# Shaping a minibinder against a PqqD family protein

The target was a PqqD family protein from Pirellulaceae, possibly a single domain of it. Its binding site combined strands bearing hydrophobic and polar side chains with neighbouring loops and helical segments.

Target sequence: MDGVMYYAINSPALSHNAFDDETIVIHFATGNYFSLREMAEAIWQRLEKQPLTVSAIVDATEGAPPEAAAEVESFLKQLLANDLICESQDRSSSETVESLGAWRTPTMEVFDDMKNMLLGDVIHDTDKDGWPQMVQDDQTAPGPR

Starting binder, 76 residues in three helices: SPEREFYRKEINRLKPLFNFLVKKAVPISRLRQVYEDFRNYYENLDISEKARQMALDILEFHFDIALEKLEEMAAQ

Predicted starting complex, target first:
């Protein structure tokens, strides 16, 4: 039976960059951004190579506890809910998944710094002095207007 | 107006993104990659030329600020 779900990175929708021990993923259309470290980053790196199932990910870890499959599924659903991965029909891959090392719960940080900025953002910020919100990033110089 | 909402949306998402990249002290090469990725995204996005130019202007503005900050940090 081949009824298991394969997941693949939604590469056209994303800019994702590794540096040091962190991968920062940015979703173009939403502007949301995410930090993947440790096990989450390792899983992401394996997904960059081929579509994977929950079981393939768990099997690539060492010392996975009984709840590992549920935790991987929860993590992948979080990625899916943020449009970072998609369901894939490509089941022809046979490449060995490189070991992920000792099990750790995969987690992702979600960044949305816009929470309260929209409240000062009542429509028709229509002063035509250019880019009002970009200009106001600076320390305001006293001007007559 | 759809153009004003687009402009505000882009400022509200690009500004905190570039501030985050500075806070993380990403290498300048990574900052440029993010800039180029967004530039390519906007160039291929199905929007009016006015909206495209607004997005590109906002992108370049925040990129320039972030680059300056990272260069100052590296000069320490």
């Amino acid at each position: 039976m081949d009824g298991v779900m394969y997941y693949a990175i939604n590469s056209p929708a994303l800019s994702h960059n590794a540096f040091d021990d962190e991968t920062i993923v940015i979703h173009f259309a939403t502007g949301n951004y995410f930090s993947l470290r440790e096990m989450a980053e390792a899983i992401w790196q394996r997904l960059e190579k081929q579509p994977l199932t929950v079981s393939a990910i768990v099997d690539a870890t060492e010392g996975a506890p009984p709840e590992a499959a549920a935790e991987v599924e929860s993590f992948l659903k979080q990625l899916l809910a943020n449009d970072l991965i998609c369901e894939s029909q490509d089941r022809s891959s046979s490449e060995t998944v490189e070991s992920l090392g000792a099990w750790r719960t995969p987690t992702m940080e979600v960044f949305d710094d816009m929470k309260n900025m929209l409240l000062g953002d009542v429509i028709h910020d229509t002063d035509k002095d250019g880019w009002p919100q970009m200009v106001q990033d600076d320390q305001t110089a006293p001007g007559p207007r | 107006s759809p153009e004003r909402e687009f402009y505000r949306k882009e400022i509200n998402r690009l500004k905190p993104l570039f501030n985050f990249l500075v806070k993380k002290a990403v290498p300048i090469s990574r900052l440029r990659q993010v800039y180029e990725d967004f530039r390519n995204y906007y160039e291929n996005l199905d929007i009016s030329e006015k909206a495209r130019q607004m997005a590109l202007d906002i992108l370049e503005f925040h990129f320039d600020i972030a680059l300056e900050k990272l260069e100052e940090m590296a000069a320490q």

All structures and binding outcomes described here were computed, and none was measured. Each variant was made from the running best, initially the starting binder, and its mutations were carried forward only if predicted binding improved.

## 1. Tyr7→Phe

Binder Tyr7, in helix 1, rested against target Trp131 and Pro132. The Tyr7→Phe variant was predicted to bind less strongly than the running best. It could not be placed reliably on the target, but since only a hydroxyl was removed, that group probably mattered.

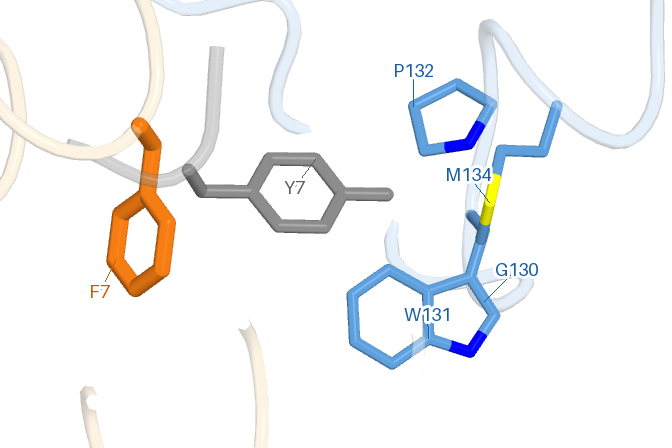
Tyr7→Phe overlaid on the earlier pose, with the old side chain gray, the new one orange, and target residues including Trp131 and Pro132 blue. Each close-up shows one of several predicted models, with close polar atoms joined by dashes; the description keeps to bonds found in a majority of the models.

## 2. Lys9→Tyr and Lys24→Phe

In binder helix 1, Lys9 had no steady partner, while Lys24 formed a salt bridge with target Glu22 near the like-charged target Arg37. Of the running best and this doubly aromatic variant, the better predicted binder was the running best. No dependable pose emerged. Losing the salt bridge was a plausible cause, though neither mutation was tested alone.

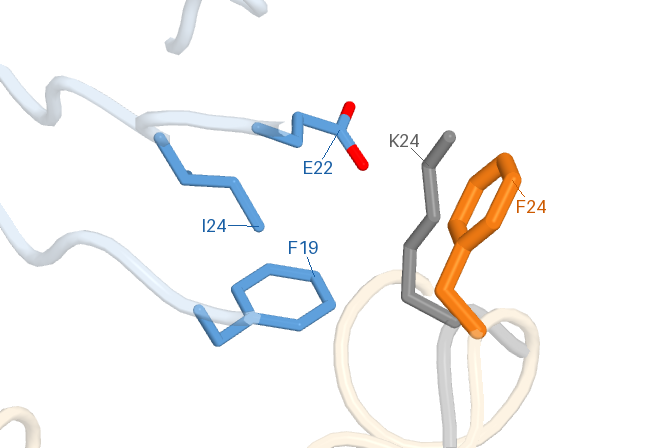
Lys24→Phe overlaid on the earlier pose, beside target Phe19, Glu22 and Ile24.

## 3. Tyr7→Leu and Pro16→Glu

In binder helix 1, Tyr7 touched target Trp131 and Pro132, while Pro16 met target Asp113 and hydrogen-bonded through its backbone to target Tyr33. Introducing leucine and glutamate gave a predicted decline in binding. The new contacts were uncertain. Either removing the aromatic ring or placing an acid beside target Asp113 could have hurt.

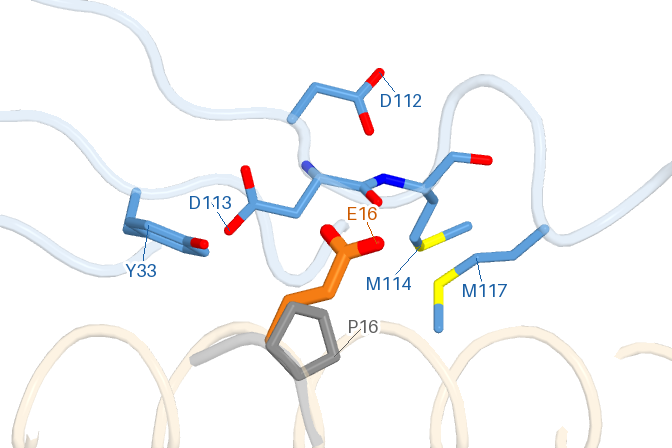
Pro16→Glu overlaid on the earlier pose, near target Tyr33 and Asp113.

## 4. Leu17→Met

Binder Leu17, in helix 1, lay against target Ile26 and Tyr33. In the predictions, the Leu17→Met variant seemed to bind about as strongly as the running best. Methionine kept both partners as the pose shifted, suggesting that a flexible hydrophobic chain could substitute without adding much.

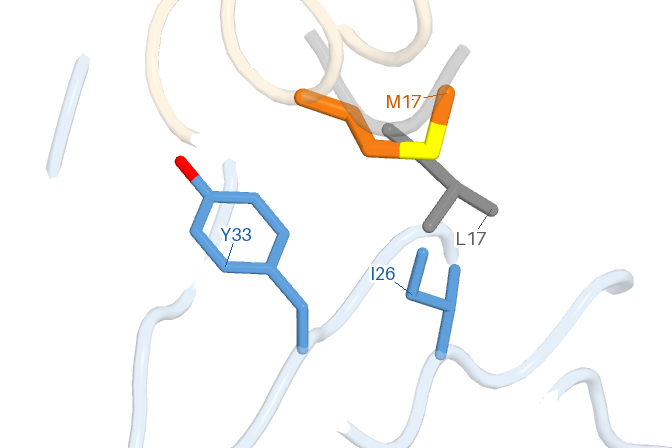
Leu17→Met with target Ile26 and Tyr33.

## 5. Asn12→Phe

Binder Asn12, in helix 1, only grazed target Met114. Between the running best and the Asn12→Phe variant, the predictions favored the running best. Phenylalanine reached target Leu118, but the binder moved, so the new hydrophobic contact may have come at the expense of overall fit.

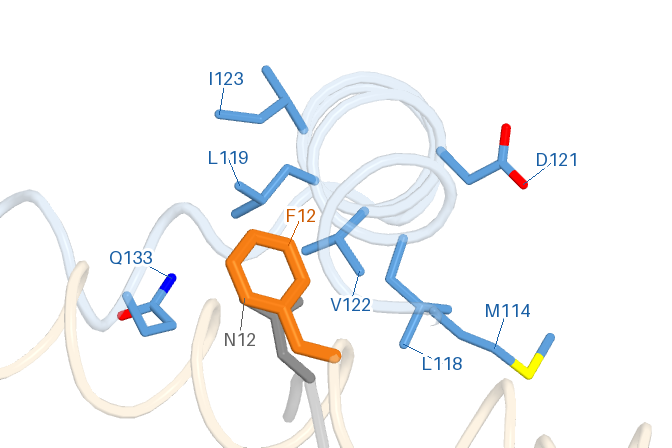
Asn12→Phe with target residues including Met114 and Leu118.

## 6. Phe20→Leu and Gln33→Ala

Binder Phe20, in helix 1, nestled among target Ile24, Tyr33 and Phe111, while binder Gln33, in helix 2, hydrogen-bonded to target Asn17. Introducing both smaller residues brought a large decline in predicted binding. No trustworthy pose remained. Lost aromatic packing, the lost hydrogen bond, or both could have been responsible.

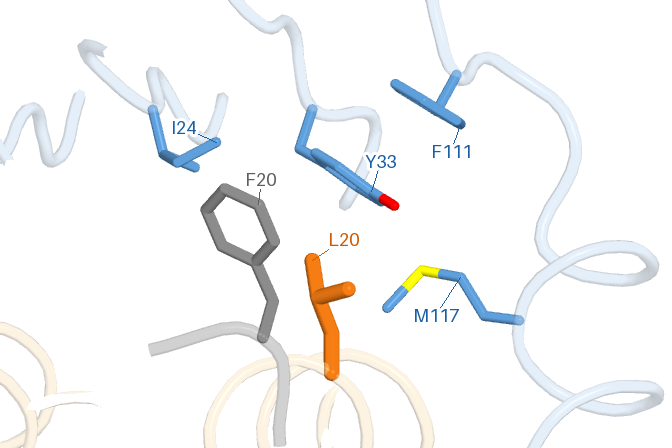
Phe20→Leu with target Ile24, Tyr33 and Phe111.

## 7. Leu17→Ile

This mutation moved the branch point of binder Leu17, which touched target Ile26 and Tyr33, closer to the backbone. The variant was predicted to bind far more strongly than the running best, and replaced it. Isoleucine kept both partners and added target Gly31, although binder Pro16 lost its hydrogen bond in the shifted pose. Since methionine had brought no gain, shape probably mattered more than hydrophobicity alone.

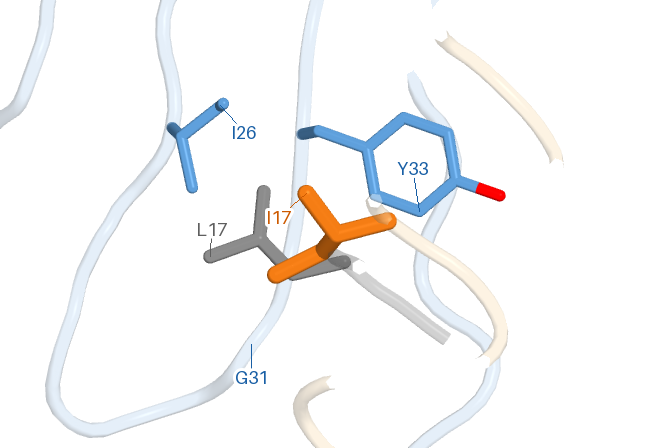
Leu17→Ile with target Ile26, Gly31 and Tyr33.

## 8. Pro16→Tyr

Binder Pro16 now only brushed target Tyr33 and Asp113. Of the running best and the Pro16→Tyr variant, the better predicted binder was the running best, by a wide margin. The variant's placement was unresolved. Tyrosine may have been too bulky, or proline may have given helix 1 a useful shape.

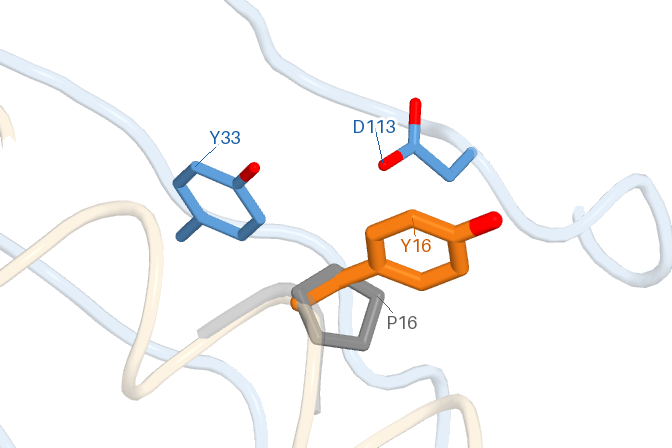
Pro16→Tyr overlaid on the earlier pose, beside target Tyr33 and Asp113.

## 9. Tyr7→Leu

Binder Tyr7 leaned on target Trp131 in the running best. Introducing leucine alone produced a steep fall in computed binding. There was no reliable pose to inspect, but leucine lacked both the flat ring and the hydroxyl that apparently suited this tryptophan-bearing loop.

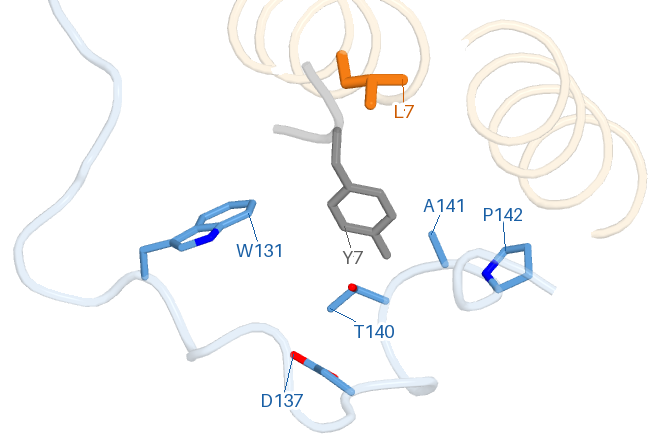
Tyr7→Leu overlaid on the earlier pose, near target Trp131 and Pro142.

## 10. Arg13→Lys and Phe61→Tyr

Binder Arg13, in helix 1, hydrogen-bonded to the target backbone at Phe28 and Ala29 and touched target Gly31. Binder Phe61, in helix 3, scarcely reached target Pro142. The double variant was predicted to bind more strongly, and became the running best.

In the shifted pose, binder Lys13 retained target Phe28 and Gly31, while binder Tyr61 lay against target Trp131 and hydrogen-bonded to its backbone. The added hydroxyl offered a plausible explanation, but neither mutation could be credited separately.

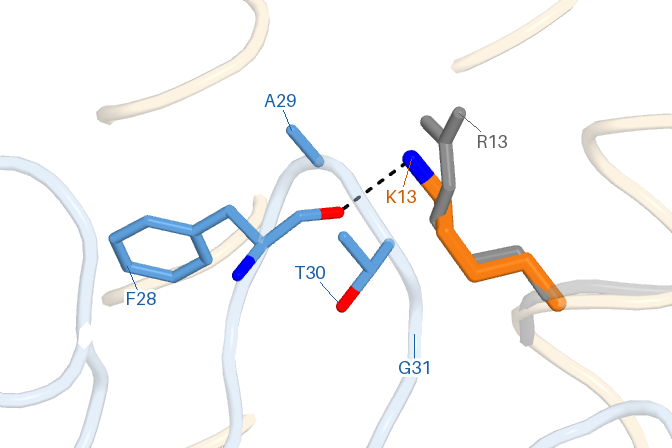
Arg13→Lys with target Phe28, Ala29 and Gly31, the old binder overlaid on the new pose.

## 11. Leu21→Ile

Binder Leu21, in helix 1, made glancing contact with target Ile24. Between the running best and the Leu21→Ile variant, the stronger modelled binder was the running best. Isoleucine found no steady partner, and packing was lost between binder Lys24 and target Glu22 and between binder Ile58 and target Trp131. The altered branching perhaps unsettled the fit, despite a new hydrogen bond from binder Asp37 to target Asn17.

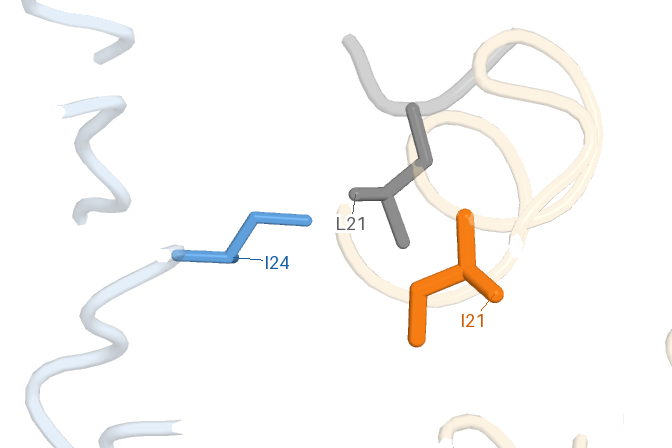
Leu21→Ile with target Ile24.

## 12. Arg30→Val

Binder Arg30, in helix 2, hydrogen-bonded to the backbone of target Ala18. Introducing valine gave an improvement in predicted binding, and the mutation was kept. Valine only skimmed target Asn17, Ala18 and Phe19, so its contacts did not explain the gain. A compact side chain may have let the binder settle better against this strand.

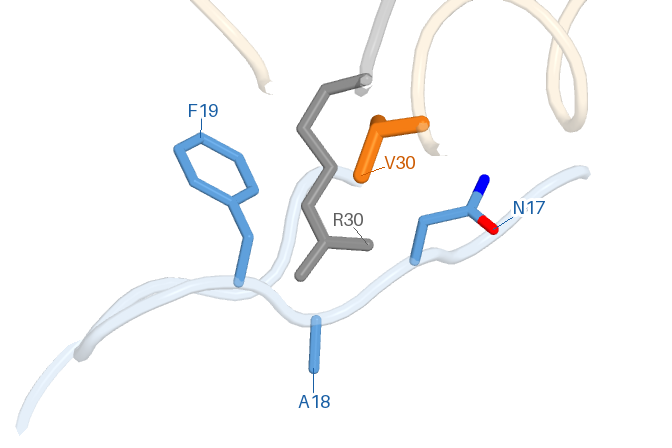
Arg30→Val with target Asn17, Ala18 and Phe19.

## 13. Tyr7→Phe

Binder Tyr7 now contacted target Trp131 and Met134. In this setting, the Tyr7→Phe variant was expected to bind less strongly than the running best. Phenylalanine held the tryptophan but lost the methionine. The hydroxyl may have extended the ring's reach, although no hydrogen bond to the target was evident.

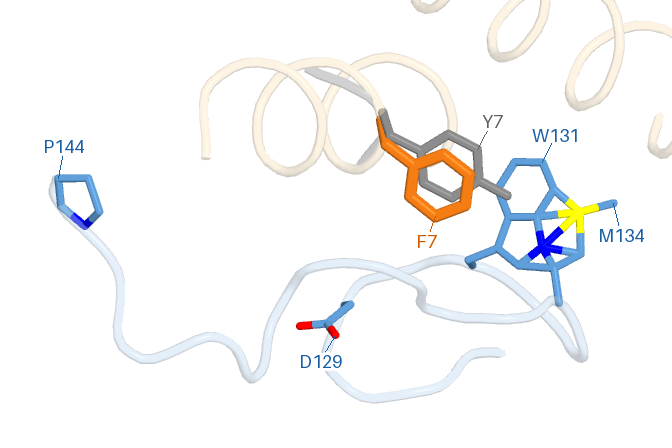
Tyr7→Phe with target Asp129, Trp131 and Met134.

## 14. Ile17→Val and Val34→Ile

Binder Ile17 touched target Ile26, Gly31 and Tyr33, and binder Val34, in helix 2, also met target Ile26. Of the running best and the variant swapping these residues, neither was predicted to bind better. Both positions kept their partners. Valine probably preserved the useful branching at binder position 17, though the two size changes might also have offset each other.

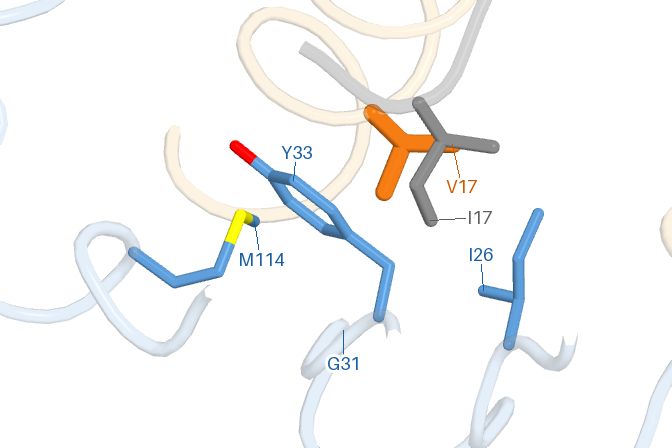
Ile17→Val with target Ile26, Gly31 and Tyr33.

## 15. Arg32→Glu

Binder Arg32, in helix 2, had no lasting contact with the target. Introducing glutamate left predicted binding essentially unchanged. The new residue also lacked a partner, which probably explained why reversing the charge mattered so little.

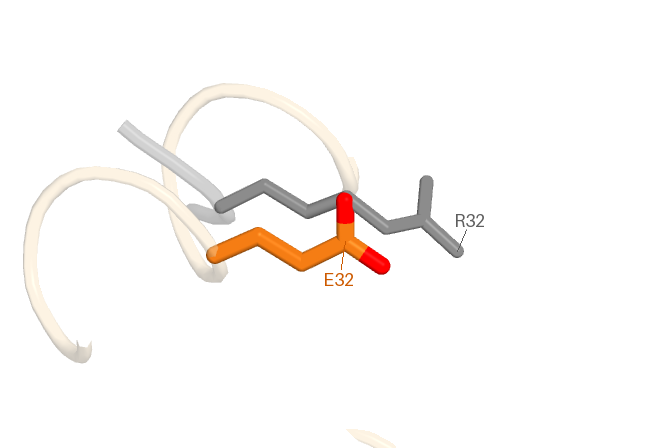
Arg32→Glu, with no target residue near enough to be drawn.

## 16. Met54→Gln and Asp57→Glu

Neither Met54 nor Asp57, in binder helix 3, steadily engaged the target. The double variant was predicted to bind about as strongly as the running best. Both replacements stayed unengaged, suggesting that these positions lay outside the working interface.

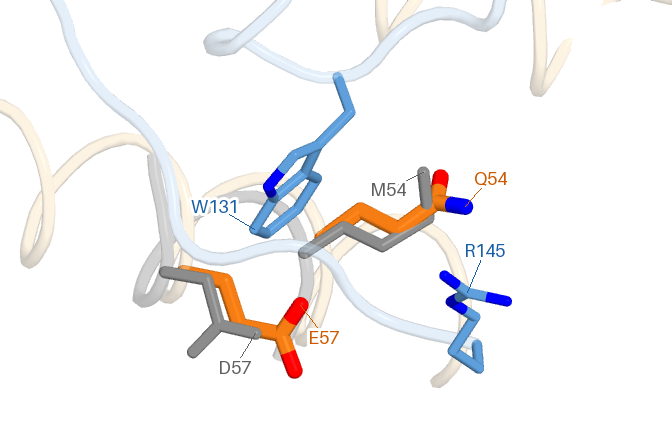
Met54→Gln and Asp57→Glu with target Trp131 and Arg145.

## 17. Asp57→Met

This mutation made binder Asp57, which had no regular target partner, hydrophobic. Between the running best and the variant, the predictions favored neither. Methionine formed no steady contact either, so the added hydrophobic surface apparently went unused.

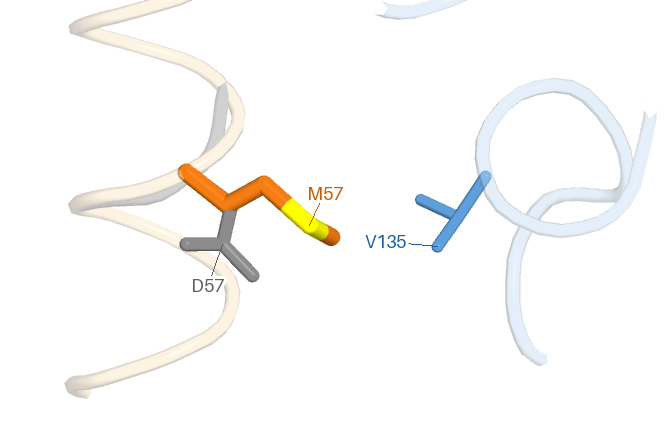
Asp57→Met with target Val135, the old binder overlaid on the new pose.

## The final design and the target's preferences

The best design overall was variant 12, which carried Arg13→Lys, Leu17→Ile, Arg30→Val and Phe61→Tyr. It was predicted to bind far better than the starting binder, with a confidently modelled interface.

Final sequence: SPEREFYRKEINKLKPIFNFLVKKAVPISVLRQVYEDFRNYYENLDISEKARQMALDILEYHFDIALEKLEEMAAQ

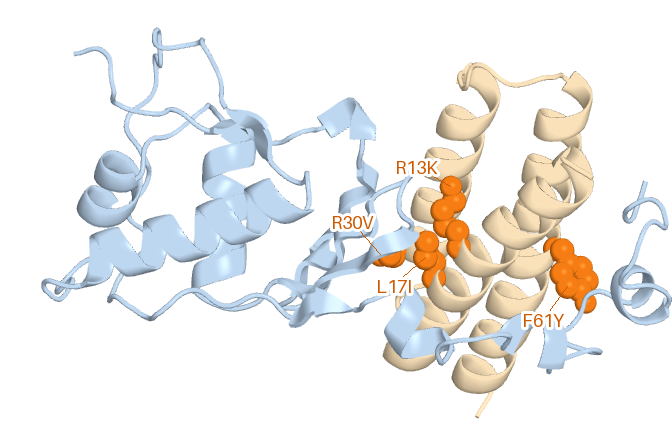
The final complex, with the target pale blue, the binder pale orange, and side chains that differ from the start as orange spheres.

The predictions favored a closely fitted hydrophobic centre. Binder position 17 did best with a β-branched side chain, one forking next to the backbone, against target Ile26, Gly31 and Tyr33. Beside it, aromatic binder Phe20 covered target Ile24, Tyr33 and Phe111, although it was only mutated in a pair. Binder Val34, Phe38 and Tyr41 extended this surface over target Ile26 and Phe28, and binder Asp37 hydrogen-bonded to target Ser15. Of those four binder positions, only 34 was varied.

Around target Trp131, the predictions favored tyrosine at binder position 7. Tyrosine at binder position 61, which finally hydrogen-bonded to the backbone of target Gly130, was favored jointly with lysine at 13, which bonded to the backbone of target Phe28. Binder Lys15 and Lys24 supplied salt bridges to target Asp129 and Glu22, respectively, and compact valine was preferred to arginine at binder position 30.

The predictions argued against replacing binder Tyr7 with phenylalanine or leucine, putting bulky aromatics at binder positions 12 or 16, or exchanging binder Leu21 for isoleucine. Paired mutations also suggested caution about shrinking binder Phe20 and Gln33 or making binder Lys9 and Lys24 aromatic. Binder positions 32, 54 and 57 tolerated the mutations tried but offered no predicted gain.